The target is a glycosyltransferase from Enterobacteriaceae, or possibly one domain of it: MKVSIITVTYNSEKTLRDTLESIELQTYKDIEYIIIDGGSTDNTLKLINEVSTRVTKCLSESDNGIYDALNKGINLSTGDIIGFVHSDDLLARPDIIETIVSRFHETKADVVYGDLVLIINNNN

The starting binder is a 115-residue nanobody (VHH): QLQLVESGGGLVQAGGSMRLSCAASRNSNIIWMGWHRQAPGKQRELVAKIANGRPLYADSVKGRFTISRDNTKNTVYLQMNSLKVEDTAVYYCAANVLNEFENYWGQGTQVTVSS

The site centers on target residues I48 to S60, which run from a helix through a loop (S52 to T56) into a strand, with the helical residues E21 and L76 nearby. Numbering is sequential along each chain and follows no antibody scheme. All structures and outcomes here are model predictions, not experimental results. Each variant is compared with the parent sequence, the best binder so far.

## Variant 1

Is predicted binding gained or reduced with A to S at position 51 and N to G at position 96?

Result: Reduced. In the parent, A51 in CDR2 only brushes target residues N49 to T53, while N96 in CDR3 hydrogen-bonds to the backbone of target T56. The variant has no reliable pose. Glycine cannot supply a side-chain bond, but this pair alone does not show which mutation is responsible.

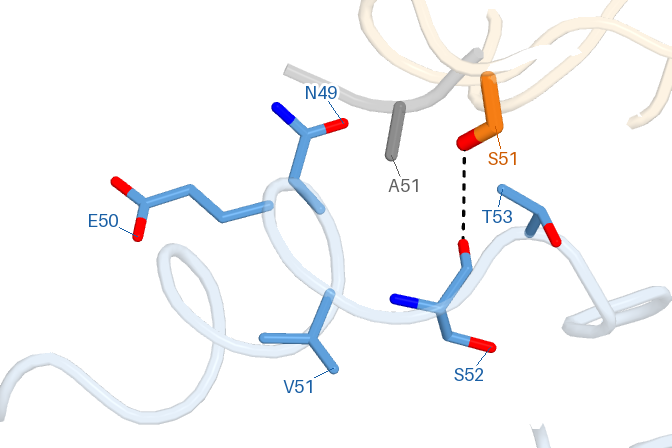
A to S at position 51 near target N49 to T53, with the old side chain gray, the new one orange and target residues blue. These views use one predicted model apiece and draw its polar contacts as dashes; some don't hold up in repeat predictions, and the text doesn't count them.

## Variant 2

Compare N to V at position 96 with the parent sequence: which is predicted to bind more tightly?

Result: The parent, by a wide margin. The variant cannot be placed confidently on the target. Valine has no polar side-chain group, so losing the bond to the target T56 backbone is a likely cause.

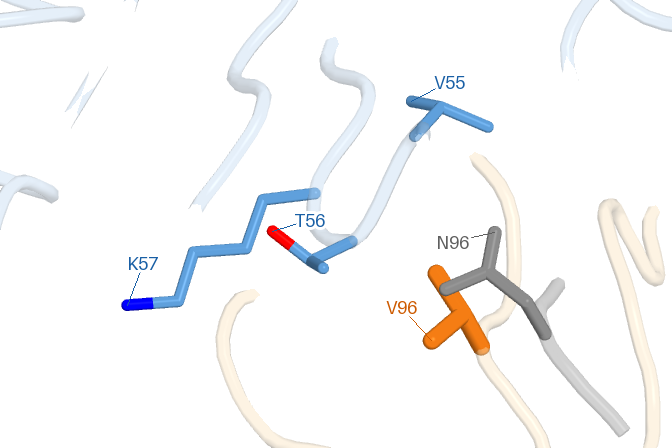
N to V at position 96, with target V55, T56 and K57.

## Variant 3

Can E to D at position 102 be regarded as beneficial for engaging the target?

Result: No, it is predicted to be detrimental. Binder E102 in CDR3 has no consistent target contact, yet the shorter acid leaves the pose uncertain. The contacts do not explain this.

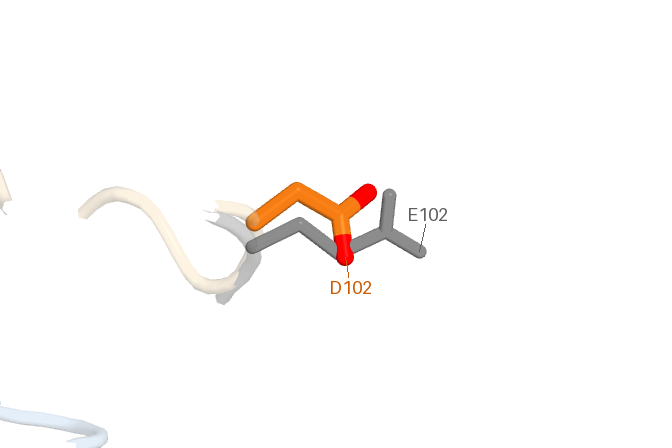
E to D at position 102, with no target residue near enough to draw.

## Variant 4

Would A to Q at position 51 with N to L at position 96 hurt the binder's grip?

Result: Yes, modelled binding weakens greatly, and no dependable pose emerges. Glutamine may crowd the target segment that alanine only grazes, and leucine cannot keep the side-chain bond to target T56. Either or both could be responsible.

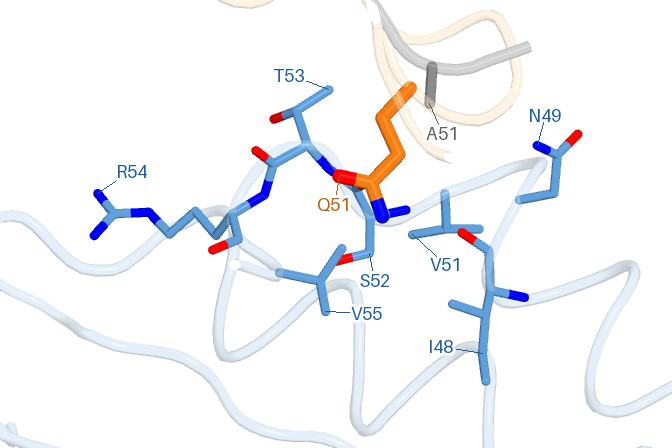
A to Q at position 51, laid onto the parent's pose, with target I48, N49 and V51 to V55.

## Variant 5

Which direction does predicted affinity move with A to S at position 51 alone?

Result: Upward, and this becomes the parent sequence. Where alanine makes only glancing contact, serine hydrogen-bonds to the backbone of target E50. Binder L98 also gains packing against target S60. The hydroxyl seems to add a bond with little extra bulk, which points to G96 as the liability in variant 1.

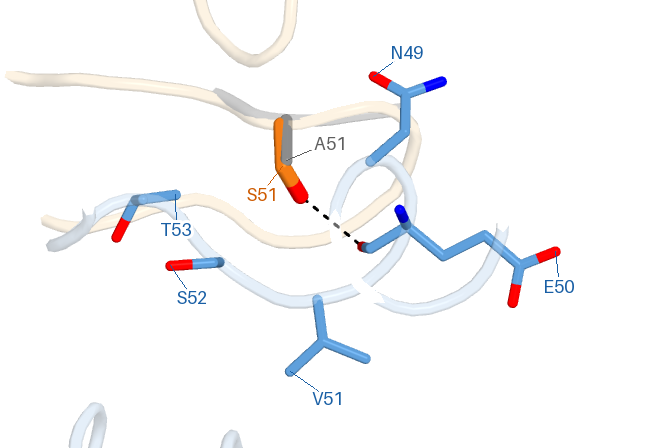
A to S at position 51, with target N49 to T53.

## Variant 6

Does W to F at position 32 hurt or help predicted binding?

Result: It hurts severely. Binder W32 in CDR1 rests against target T53 and hydrogen-bonds to the backbone of T53 and V55. With phenylalanine, the pose is unresolved. The ring is smaller and lacks the indole NH, suggesting that aromatic character alone is insufficient.

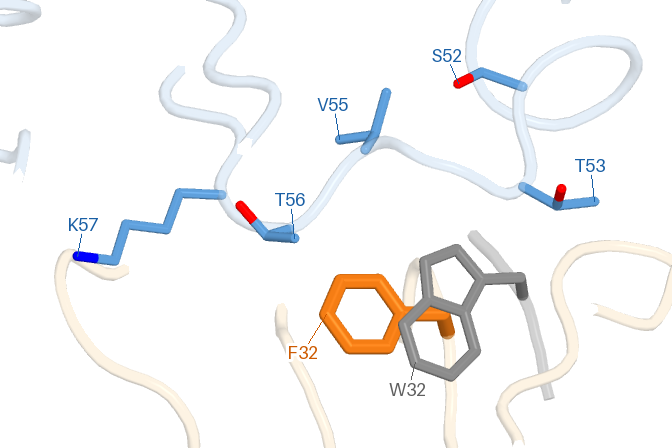
W to F at position 32, with target S52, T53 and V55 to K57.

## Variant 7

Is computed binding gained or reduced with S to R at position 51?

Result: Sharply reduced. Serine's bond to the target E50 backbone gives way to an uncertain pose. Arginine can also donate hydrogen bonds, but is probably too large for a space that accommodates alanine and serine.

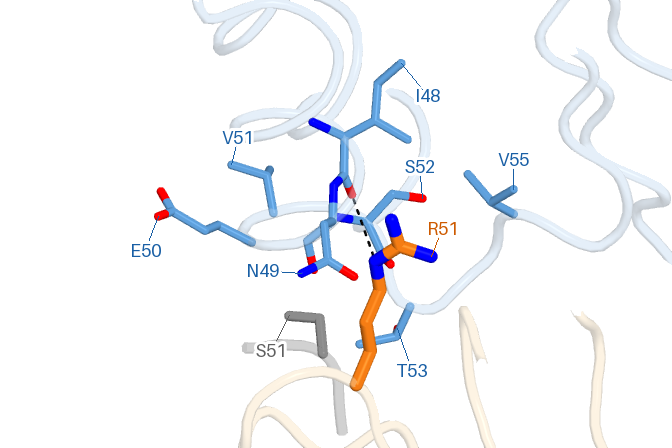
S to R at position 51, with target I48 to T53 and V55.

## Variant 8

Which is expected to bind more tightly, the parent sequence or a variant with K to Q at position 49 and R to L at position 54?

Result: The parent, by far. In CDR2, binder K49 lies against target T53 and bonds to its backbone, while binder R54 touches target E21 and forms a salt bridge with it. The variant has no trustworthy pose. Removing two positive charges near an acidic surface plausibly hurts, though their effects cannot be separated.

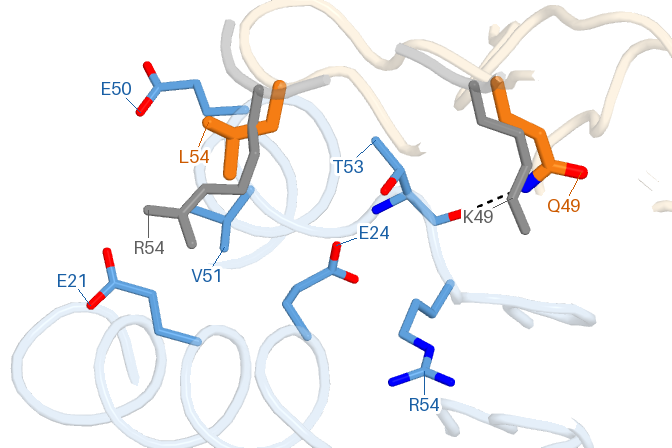
K to Q at position 49 and R to L at position 54, with target E21, E24, E50, V51, T53 and R54.

## Variant 9

Is F to A at position 101 beneficial for modelled binding?

Result: No, it is strongly detrimental. Binder F101 in CDR3 nestles against target L59 and L76, whereas alanine scarcely reaches target K57 and L76. Elsewhere, binder W32 loses its bond and packing with target T53, and binder S51 loses its bond to target E50. Binder K49 gains contacts with target R54 and the V55 backbone. Hydrophobic bulk at position 101 may therefore steady the wider interface.

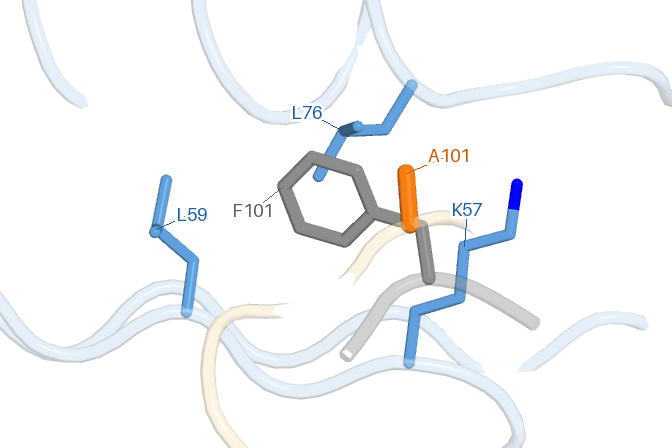
F to A at position 101, with target K57, L59 and L76.

## Variant 10

Would N to D at position 99 loosen the binder's hold?

Result: Yes, predicted binding is much weaker. Binder N99 in CDR3 pairs backbone to backbone with target C58, leans on L59 and bonds to the S60 backbone. Aspartate yields no convincing pose. It has a similar shape but is charged and lacks the amide donor, which may suit the target strand poorly.

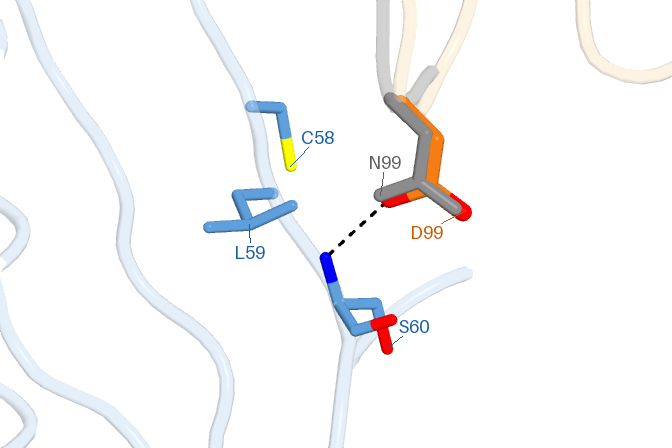
N to D at position 99, with target C58, L59 and S60.

## Variant 11

Which way does computed affinity move with I to V at position 31?

Result: Steeply downward. Binder I31 in CDR1 sits against target V55 and C58, and the valine variant cannot be positioned reliably. Valine is just one carbon smaller, so this hydrophobic patch appears to need isoleucine's reach.

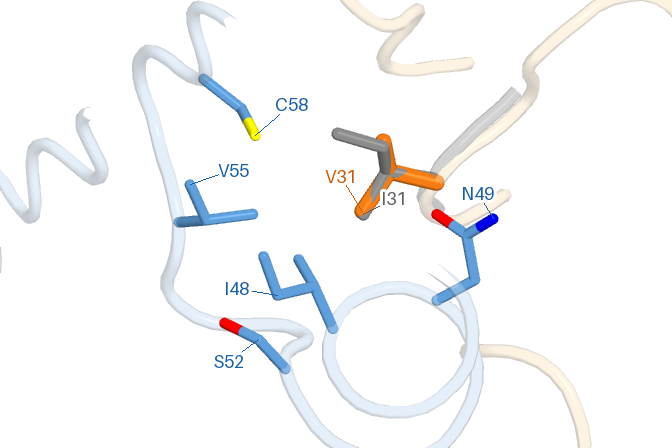
I to V at position 31, with target I48, N49, S52, V55 and C58.

## Variant 12

Does G to K at position 53 hurt or help modelled binding?

Result: It helps, and K53 joins S51 in the parent sequence. Both glycine and lysine at this CDR2 position only skim target E50, so direct contacts do not explain the gain. Attraction between the opposite charges is one possibility.

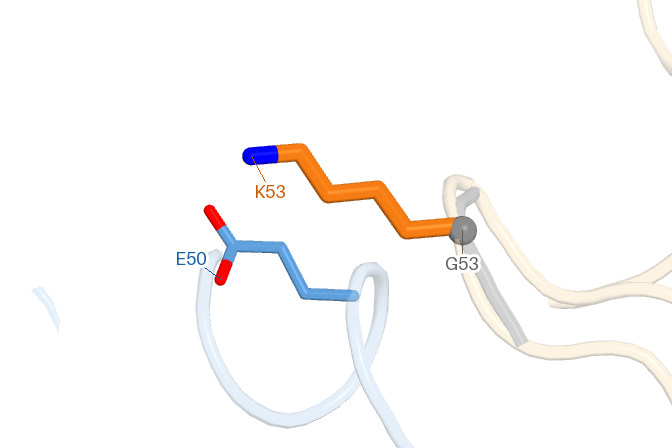
G to K at position 53, with target E50.

## Variant 13

Is predicted binding gained or reduced with K to R at position 53 and N to V at position 99?

Result: Greatly reduced. In the parent, K53 lightly touches target E50 and N99 bonds to the target backbone at C58 and S60. The variant's pose is unclear. Arginine keeps the charge while valine loses the amide, making position 99 the likelier cause, though neither mutation is tested alone.

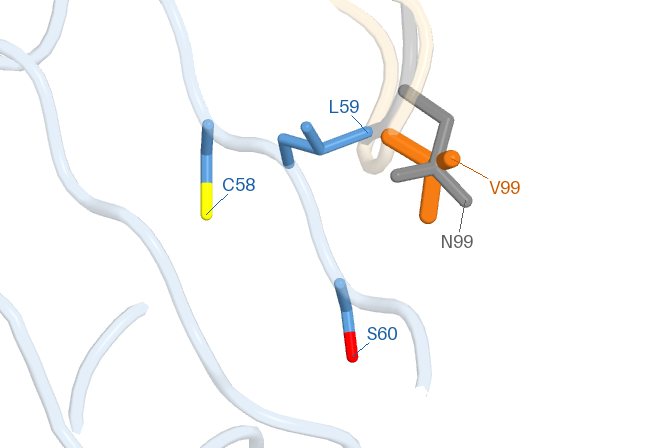
N to V at position 99, laid onto the parent's pose, with target C58, L59 and S60.

## Variant 14

Compare the parent sequence with a variant carrying L to N at position 56 and F to L at position 101: which is predicted to bind more tightly?

Result: The variant, and both mutations are carried forward. Binder N56 in CDR2 keeps leucine's packing against target T53 and adds a hydrogen bond to it. Binder L101 still meets target L76, though no longer L59. A polar partner plausibly suits threonine, and leucine may retain enough hydrophobic bulk, but neither mutation can be credited separately.

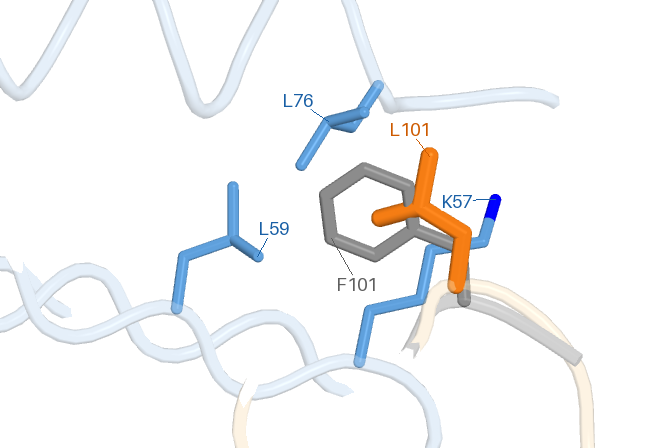
F to L at position 101, with target K57, L59 and L76.

## Variant 15

Can I to F at position 50 be considered beneficial for binding?

Result: No, it is predicted to be detrimental. Either residue at this CDR2 position makes only faint contact with target T53. However, binder R54 loses its packing against target E24 and lies near the like-charged target R17, suggesting an indirect cost from the larger side chain.

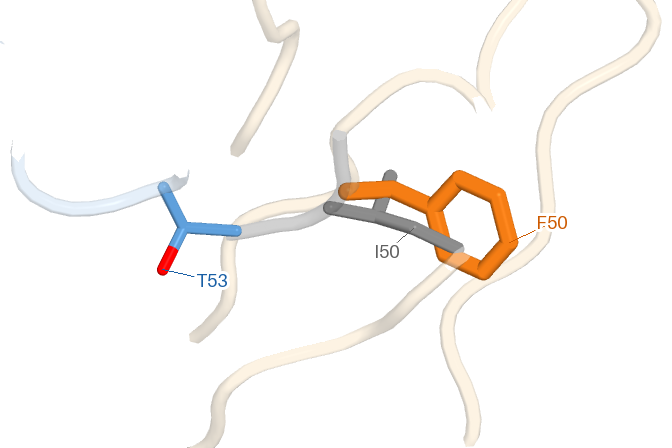
I to F at position 50, with target T53.

## Variant 16

Would N to Y at position 52 hurt the binder's grip?

Result: Yes, it is expected to weaken binding. Both residues at this CDR2 position pack against target N49 and share a backbone-to-backbone hydrogen bond with it. These unchanged contacts leave the loss unexplained.

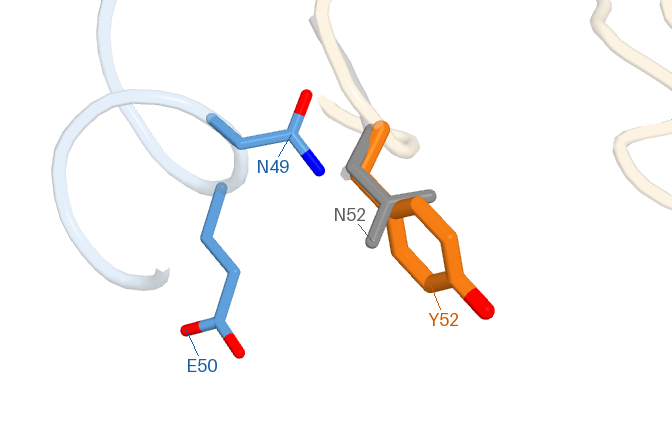
N to Y at position 52, with target N49 and E50.

## Variant 17

Where does predicted affinity go with N to T at position 99 and L to Y at position 101?

Result: Far downward. The parent's N99 bonds to target C58 and S60, and its L101 contacts target L76. The variant has no credible placement. Threonine may not reproduce the amide's geometry, and tyrosine's hydroxyl may fit poorly where phenylalanine and leucine are accepted. Their separate contributions are unknown.

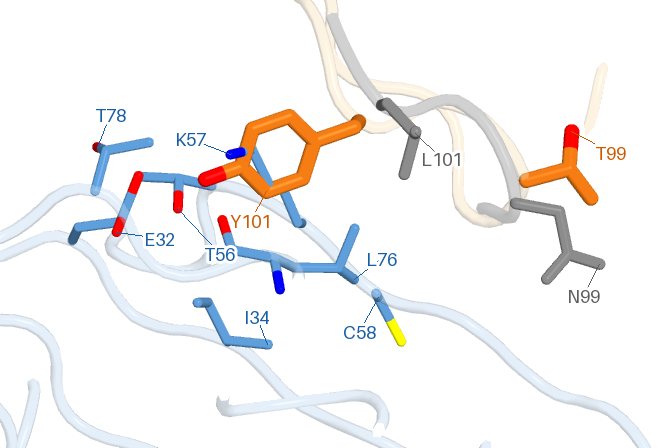
N to T at position 99 and L to Y at position 101, laid onto the parent's pose, with target residues including T56 to C58 and L76.

## Variant 18

Does W to L at position 32 hurt or help computed binding?

Result: It hurts greatly. Tryptophan's packing against target T53 and its bonds to the T53 and V55 backbone give way to an undetermined pose. Like phenylalanine, leucine has no side-chain donor, supporting the inference that this spot needs the indole's size, its NH or both.

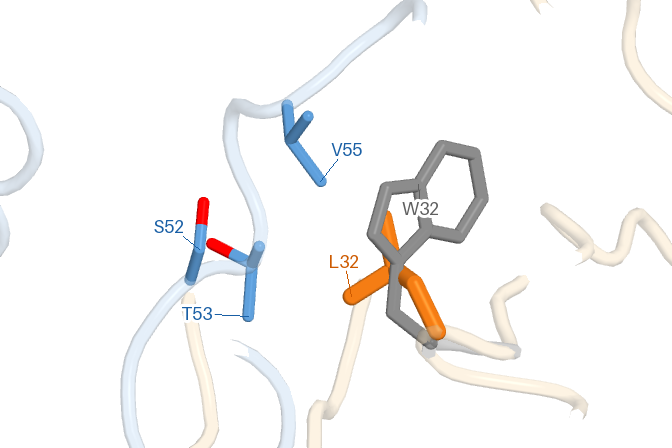
W to L at position 32, laid onto the parent's pose, with target S52, T53 and V55.

## The best design

Variant 14 ranks highest overall: QLQLVESGGGLVQAGGSMRLSCAASRNSNIIWMGWHRQAPGKQRELVAKISNKRPNYADSVKGRFTISRDNTKNTVYLQMNSLKVEDTAVYYCAANVLNELENYWGQGTQVTVSS

It carries A to S at position 51, G to K at position 53, L to N at position 56 and F to L at position 101. Its predicted binding is far better than the starting binder's, and its interface is modelled with confidence. In this final model, binder K53 packs against target E50 and forms a salt bridge with it, a closer contact than in variant 12.

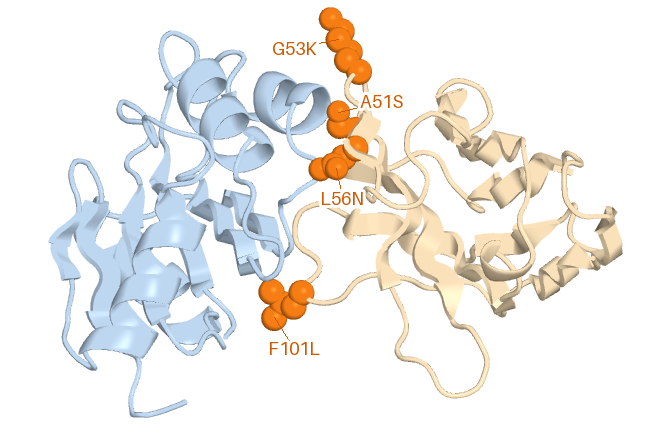
The final complex, with the target pale blue, the binder pale orange and side chains that differ from the start as orange spheres.

## What this target wants

The predictions favor a binder that hydrogen-bonds to the target's exposed backbone: W32 to target T53 and V55, a small S51 to target E50, N96 to target T56, and N99 to target C58 and S60. They also favor hydrophobic support from I31 against target V55 and C58, and from leucine or phenylalanine at position 101 against target L76.

In CDR2, the preferred design is polar and positively charged. Binder K53 and R54 face target E50 and E21, binder K49 and N56 meet target T53, and binder N52 lies against target N49. The evidence for positions 49, 54 and 56 comes only from paired mutations.

The predictions disfavor bulky replacements at binder positions 50 to 52, shortening I31 or E102, alanine at position 101, and the tested replacements for W32, N96 and N99. Even conservative changes, such as I to V at position 31 or N to D at position 99, carry a large predicted cost.